User: What surface does this nanobody cover on its target, an acylphosphatase from Leuconostoc?

Target sequence: MKSYQVNVFGIVQGVGFRWFAQQTARTYHIVGWVKNESNGSVLMHIQGKETDIIDFIATIQQGTGFSRVDKIIKEVIIPFDANSFAIR

Starting nanobody: QVKLEESGGGLVQAGRSLRLSCAASEHLSNFLAVGWFRQAPGKERESVAVIIIIDGSTSYADSVKGRFTISRDNAKKTLYLQMNSLKPEDTAVYYCAALSRYYPSASSWGQGTQVTVSS

Computed backbone of the complex, before any changes:
């Protein structure tokens, strides 16, 4: 189990991206949360198996037809308690 | 295959209004999100207004807030964009688009309708 802060830059707000992240998290059994940041990025805390996190990030990088992912910054963080993946 | 068909574009004077319509081939509730995008000559396509179907929330580009309103009529399978106080900067091809609920990388797009705002 690994825990990361993930910040996603690009055309990622107002386009259903947090909902896309939540559905992707359900697919790969990721817990945590996602929110929009005032600088136009999307910020997440994610926790799961390292292999599932790899697949989650790859899917997030692909984005959706409404979005464009320009850059992802991933940083290790301390473990946290969560039972689901929430949109904040 | 989902089909989207825009109408209501045209030439209009600055300060006036237009209403765009988008007819969908299926119920809008089948999508994760629906919205309007635009592309001006020499610029990248940008989001104008989006409805997240599941929670009903809406989002607008800062440049159109207070002037444009996205709405829908589920019975008619139609998405609308009311564009008030139009500016020459609003000149673009406007596209209706929808995201699949289950395959969000699979989006459907209309062929576009031209909106031209003259001063």
């Amino acid at each position: 189990m690994k825990s990361y802060q993930v910040n996603v830059f690009g055309i990622v707000q107002g386009v259903g991206f947090r909902w896309f992240a939540q559905q992707t998290a359900r697919t790969y059994h990721i817990v945590g949360w996602v929110k929009n940041e005032s600088n136009g990025s999307v910020l997440m805390h994610i926790q799961g198996k390292e292999t599932d996190i790899i697949d989650f990030i790859a899917t997030i990088q692909q984005g959706t037809g409404f979005s464009r992912v320009d850059k992802i910054i991933k940083e290790v963080i301390i473990p946290f308690d969560a039972n689901s993946f929430a949109i904040r | 295959q989902v089909k989207l068909e825009e109408s209501g574009g045209g030439l209009v004077q600055a300060g006036r209004s237009l209403r765009l319509s988008c007819a969908a081939s299926e119920h809008l509730s089948n999508f994760l999100a629906v919205g309007w995008f635009r592309q001006a000559p020499g610029k990248e396509r940008e989001s104008v207004a989006v409805i997240i179907i599941i929670d009903g929330s809406t989002s607008y580009a800062d440049s159109v807030k207070g002037r444009f309103t996205i709405s829908r009529d589920n019975a008619k399978k139609t998405l609308y964009l009311q564009m008030n106080s139009l500016k020459p900067e609003d000149t673009a091809v406007y596209y209706c688009a929808a995201l699949s609920r289950y395959y969000p990388s699979a989006s459907s797009w209309g062929q576009g309708t031209q909106v031209t705002v003259s001063s």

Model: It covers a helix bearing target W19 and F20, plus the loops around target G14 and F66. Binder L32, I52 and I54 lie against W19, while binder A33, F37, V50, A97, L99 and W109 surround F66. Numbering is sequential along each chain, with no antibody scheme. All structures and binding effects here are computed, not measured. Each variant is built on and compared with the template, the best design so far.

User: What do L99W and S107Y do in CDR3?

Model: Predicted affinity is far lower. In the template, binder L99 rests on target T64 and F66, and binder S107 grazes target G65. The variant cannot be placed reliably, so its contacts are unknown, but two large rings may crowd this loop.

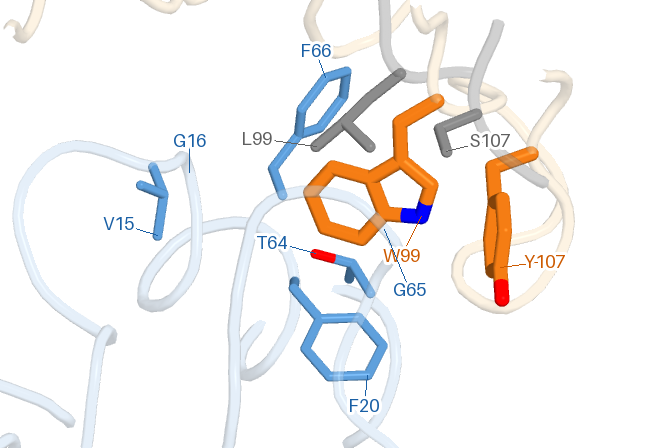
L99W and S107Y, with old side chains gray, new ones orange, and target residues including T64, G65 and F66 blue. The close-ups each come from a single predicted structure, whose polar contacts are dashed; the description keeps to bonds found in a majority of the models.

User: What about L32F, V50T, A97T and S107Y?

Model: They bring a large predicted loss, with no dependable pose. Threonine puts hydroxyls where binder V50 and A97 offer nonpolar surface to target F66. That could be costly, though so could the added rings near target W19 and G65.

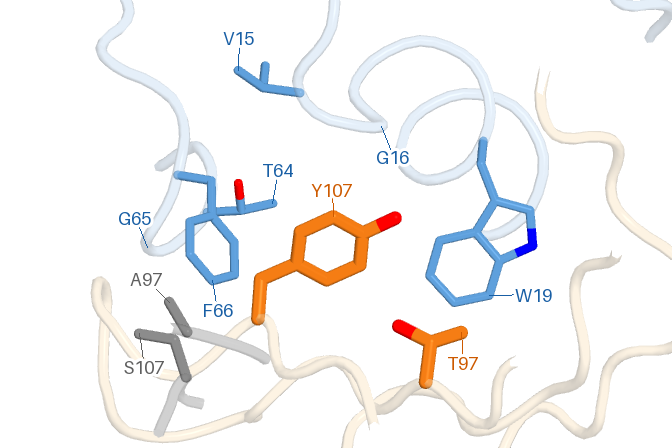
S107Y and A97T beside target T64, G65 and F66.

User: And A33M, V50S, I54F and A97S?

Model: The modelled interaction gets much weaker, and its geometry is uncertain. Binder A33, V50 and A97 all meet target F66, so extra bulk and polarity may spoil the ring's seat. I54F also alters a contact with target W19.

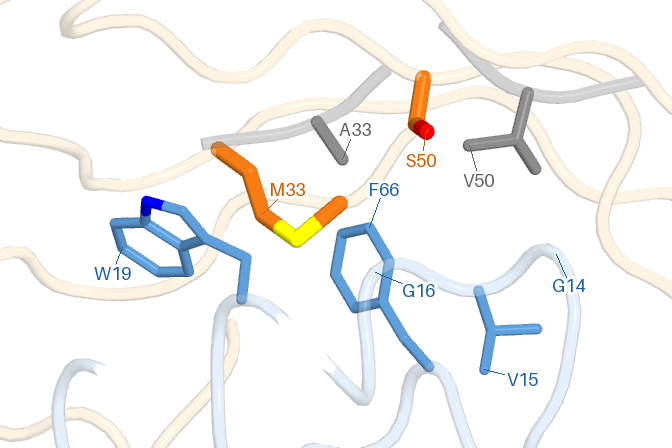
A33M and V50S near target V15, W19 and F66.

User: How do G35S, V50H, L99G and S105K fare?

Model: The predicted effect is strongly negative, and no clear pose emerges. L99G removes a side chain from target F66, while G35S and V50H add polarity nearby. S105K puts a long, charged residue where serine skims target G63 and T64.

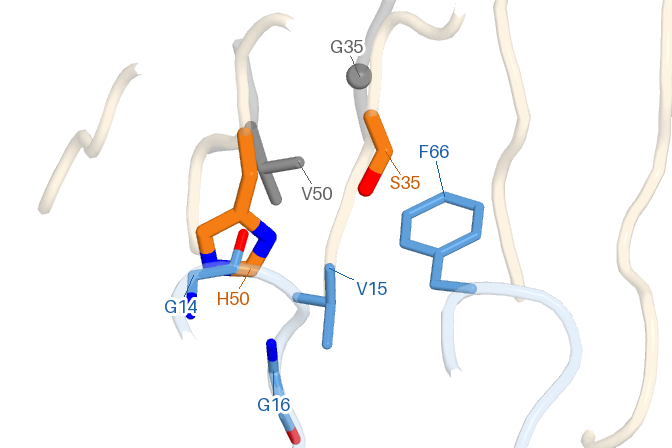
V50H and G35S laid onto the template's pose, near target V15 and F66.

User: Suppose V50H comes with A97M, A98F and S107H?

Model: That set is predicted to impair binding severely. All four original residues touch target F66 or G65, binder A98 and S107 only lightly. Every replacement is larger, which suggests crowding, although there is no trustworthy structure to check.

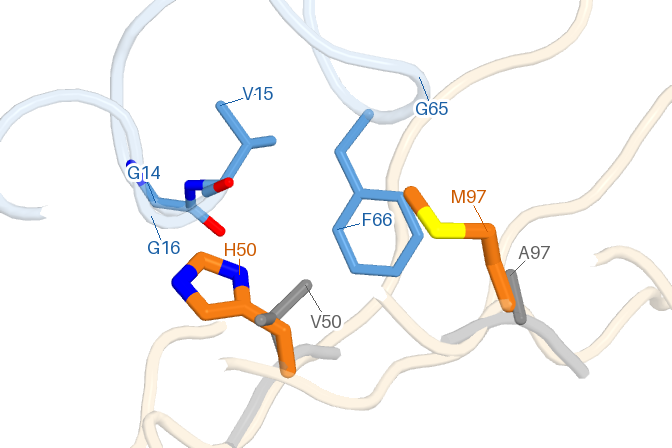
V50H and A97M overlaid on the template's pose, with target G65 and F66.

User: What happens with just V50Y and L99Q?

Model: Predicted affinity is again much lower, with the placement unresolved. Both original side chains give target F66 aliphatic contact, which a bulky phenol and a polar amide probably reproduce poorly.

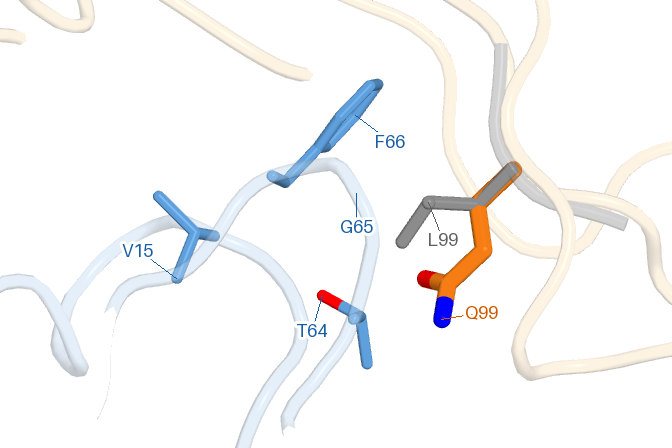
L99Q laid onto the template's pose beside target T64, G65 and F66.

User: What about I52V and I54V in CDR2?

Model: This is a predicted gain, and the variant becomes the template. Both isoleucines lean on target W19, and both valines keep that contact. Binder V52 also reaches target G16, and binder S59 gains a hydrogen bond to the backbone of target G14. Trimming a carbon from each may let CDR2 settle closer to this glycine-rich loop.

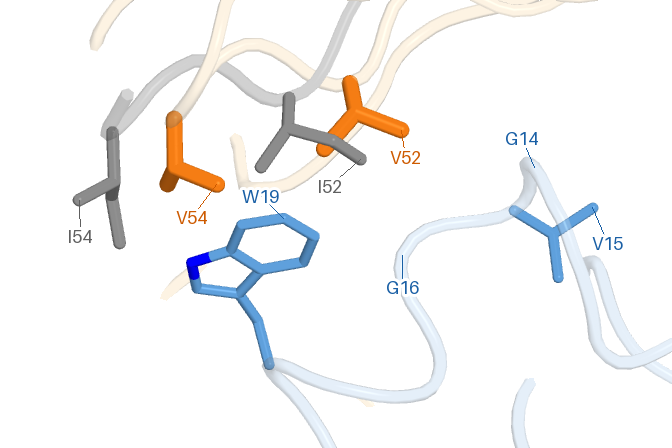
I52V and I54V with target G14, V15, G16 and W19.

User: How about A33L, V52I, V54M and D55F?

Model: A large predicted loss follows, leaving no credible pose. In the template, binder A33 meets target F66, and binder V52, V54 and D55 meet target W19. Enlarging them all may undo the close fit.

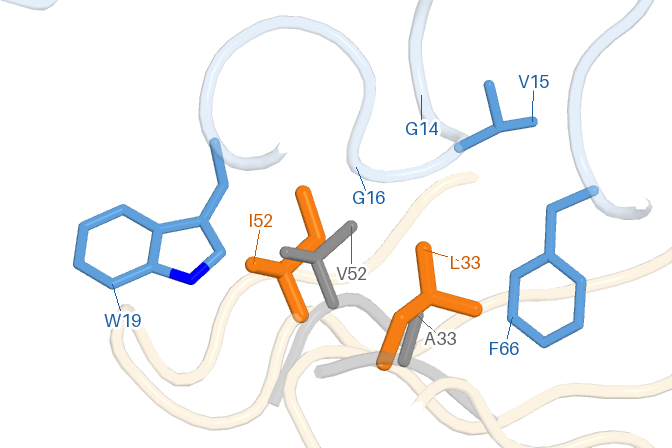
V52I and A33L near target G16, W19 and F66.

User: What do V52L and P104Y give?

Model: The modelled interaction gets weaker. Binder L52 keeps target W19 but loses G16. Binder Y104 retains proline's contacts with target F20 and Q23, adding T64 and a backbone hydrogen bond with G65. Elsewhere, binder E44 gains a salt bridge with target R68 and binder S107 settles against target G65 and F66, but binder S59 loses its hydrogen bond. The added contacts do not explain the result; perhaps the poorer CDR2 fit outweighs them.

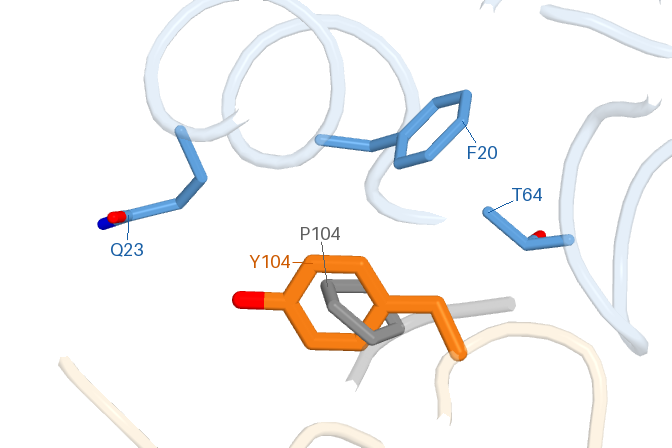
P104Y with target F20, Q23 and T64.

User: And L32V, L99I, Y102R and S107A?

Model: Predicted affinity is far higher, and all four changes enter the template. Binder V32 still meets target W19, while binder I99 keeps target G65 and F66 but leaves T64. Binder A107 sits against G65 and F66, where serine only brushes G65, so a small nonpolar group may suit that spot. Position 102 makes no lasting contact either way.

In CDR2, V52 now meets target G14 and V15, D55 trades target W19 for a salt bridge with R18, and S59 loses its hydrogen bond. No single change can take the credit.

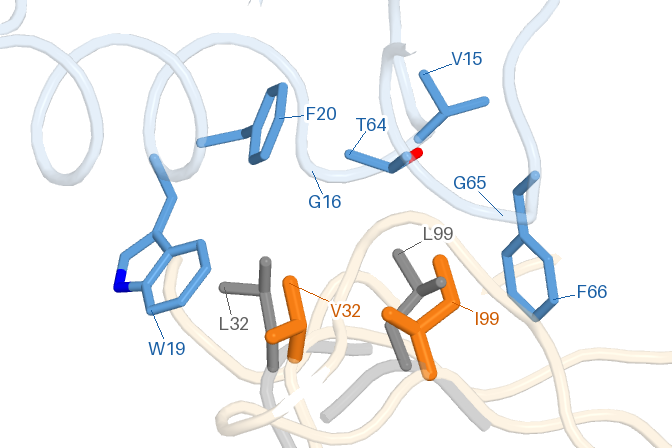
L99I and L32V with target W19, T64, G65 and F66.

User: What comes of D55M, S59G, I99P and S105D?

Model: They are predicted to impair binding greatly, and the pose is uncertain. Methionine cannot keep the salt bridge to target R18, and proline may distort CDR3 beside target F66. Binder S105 hydrogen-bonds to the backbone of target G63, where aspartate's charge could be unwelcome.

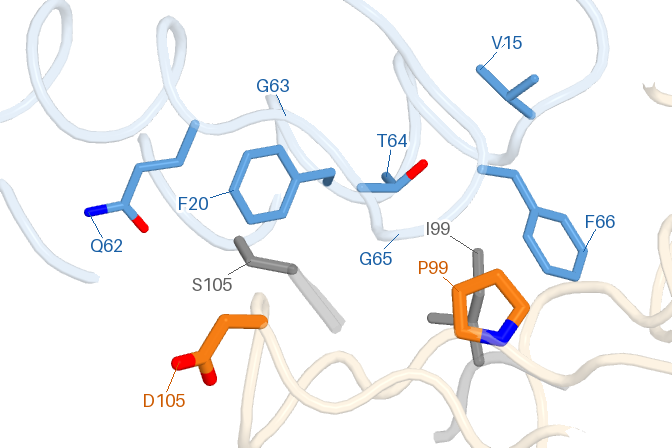
I99P and S105D overlaid on the template's pose, near target G63, G65 and F66.

User: What if D55M accompanies S59Y, A97I and A106N?

Model: The predicted effect is sharply negative, with no reliable contacts to read. Besides removing the charge paired with target R18, the variant enlarges binder residues facing target G14, F66 and G65, where room may be scarce.

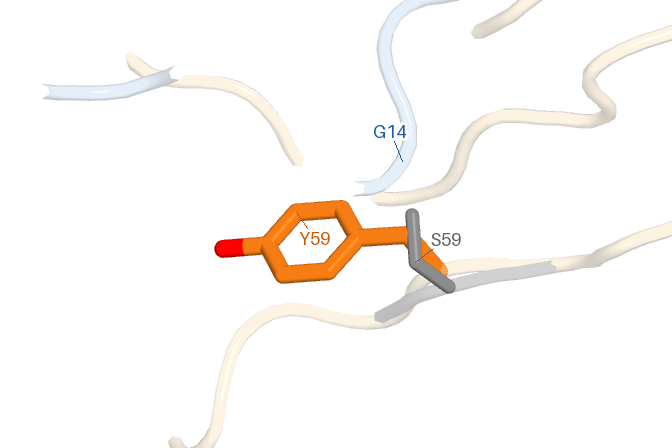
S59Y laid onto the template's pose beside target G14.

User: How does G35E with S105K do?

Model: The modelled interaction gets far weaker, without a settled pose. Binder G35 lies at the edge of target F66, so glutamate might bury a charge by the ring. Lysine replaces the serine hydrogen-bonded to target G63.

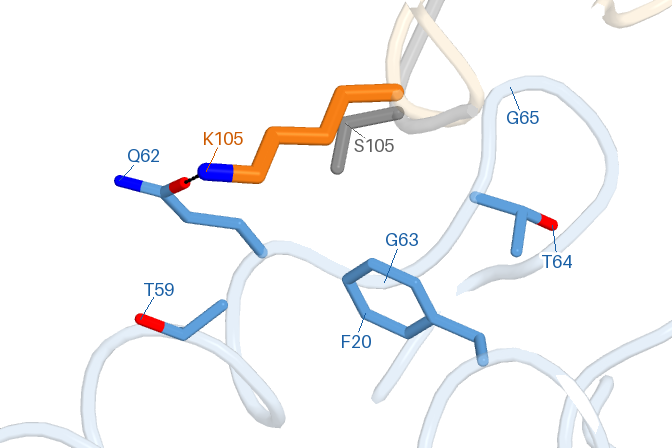
S105K with target Q62, G63, T64 and G65.

User: What about V32F, V54S, I99F and R101N?

Model: The predicted loss is large. Binder V32, V54 and R101 all rest on target W19, and binder I99 on target G65 and F66. The new contacts are uncertain, but the phenylalanines may overfill their sites while serine and asparagine cover W19 less well.

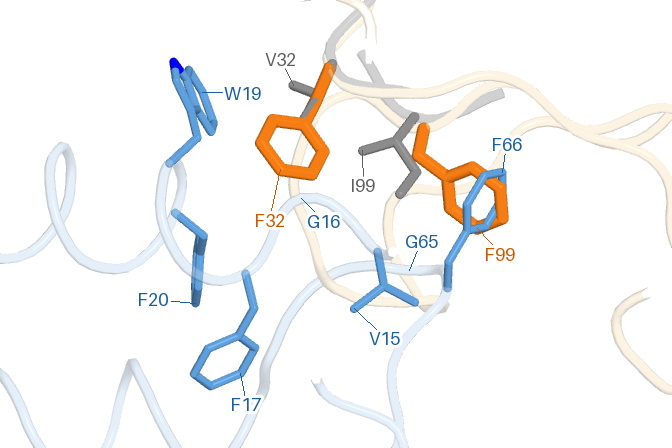
I99F and V32F overlaid on the template's pose, with target W19, F20 and F66.

User: And V52M, S59T, I99H and P104F?

Model: Predicted affinity is much lower, and the variant finds no convincing placement. Binder P104 nestles against target W19 and F20 and shares a backbone hydrogen bond with G65. Losing its rigid ring could reshape CDR3, though the changes facing target G14 and F66 may matter too.

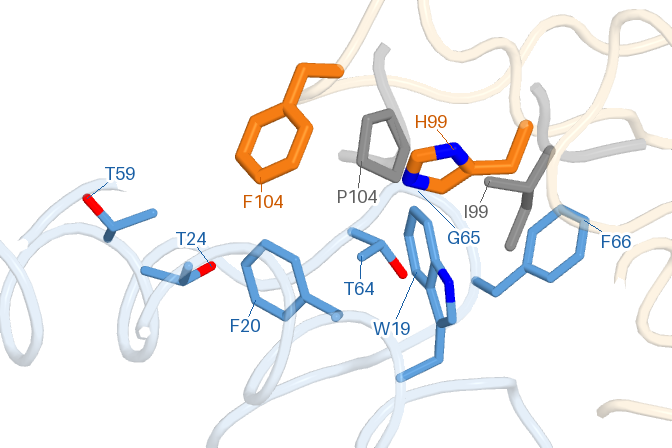
P104F and I99H near target W19, F20, G65 and F66.

User: What do V50F and S59L do?

Model: The pair is predicted to impair binding badly, with the pose in doubt. Binder V50 touches target F66, and binder S59 just reaches target G14. Both replacements are hydrophobic, so size or shape is a plausible problem.

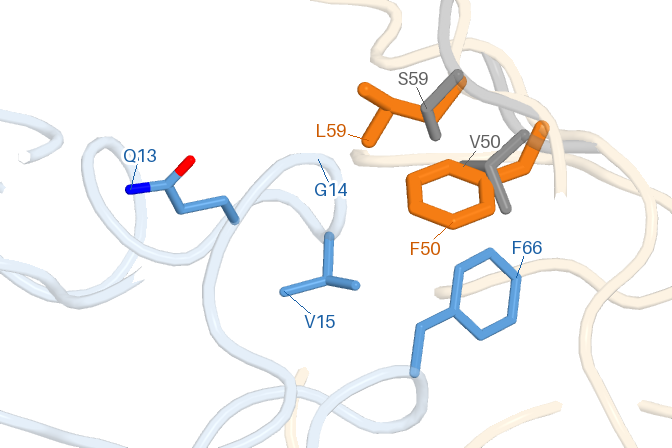
V50F and S59L laid onto the template's pose, near target G14, V15 and F66.

User: How about F31L, T58I, I99L and Y103N?

Model: They are predicted to improve binding and are carried forward. Binder L99 regains target T64 while keeping G65 and F66. Binder V52 picks up target G16, and binder S105 adds a backbone hydrogen bond with target G65. Positions 31, 58 and 103 have no stable target contact before or after, but could act through loop shape, so the gain cannot be assigned to I99L alone.

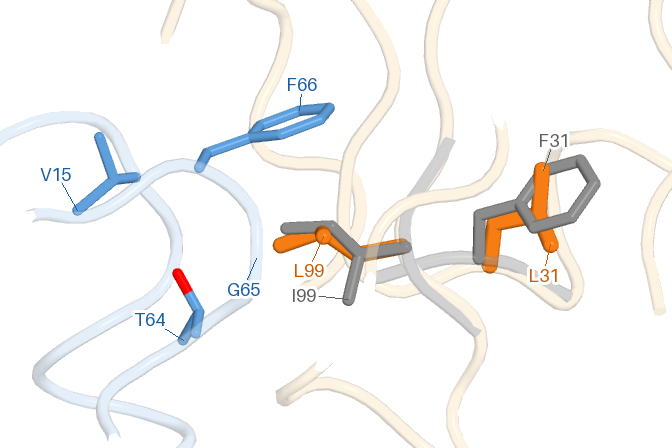
I99L and F31L with target T64, G65 and F66.

User: Which design is best overall?

Model: That latest template: QVKLEESGGGLVQAGRSLRLSCAASEHLSNLVAVGWFRQAPGKERESVAVIVIVDGSISYADSVKGRFTISRDNAKKTLYLQMNSLKPEDTAVYYCAALSRRNPSAASWGQGTQVTVSS

It carries F31L, L32V, I52V, I54V, T58I, Y102R, Y103N and S107A. Its predicted affinity is far higher than the starting nanobody's, and its interface is modelled with confidence.

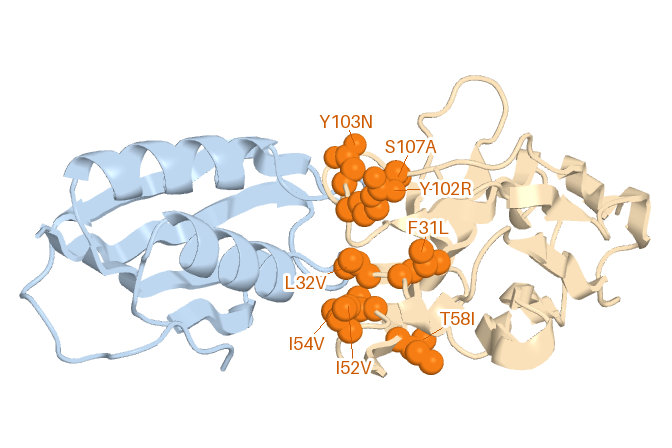
The whole final complex, with the target pale blue, the binder pale orange and side chains that differ from the start as orange spheres.

User: What does this target want from a binder?

Model: The predictions favor compact nonpolar side chains around the target's aromatic rings. Target F66 is held by binder A33, V50, A97 and A107, framework F37, and leucine or isoleucine at 99. Valines suit binder positions 32 and 54 against target W19, and 52 against target G14 and G16. Binder P104 covers target W19 and F20. For polar contacts, the predictions favor an acidic D55 opposite target R18 and a small S105 bonding to the backbone of target G63 and G65.

They disfavor added bulk, polarity or charge around target F66, larger residues beside W19, and replacing binder P104 or S105. Every variant that replaces binder V50 shows a large predicted loss. Because the changes always come in groups, these preferences are inferences, but they point toward keeping the seat for F66 intact and the side chains around it modest in size.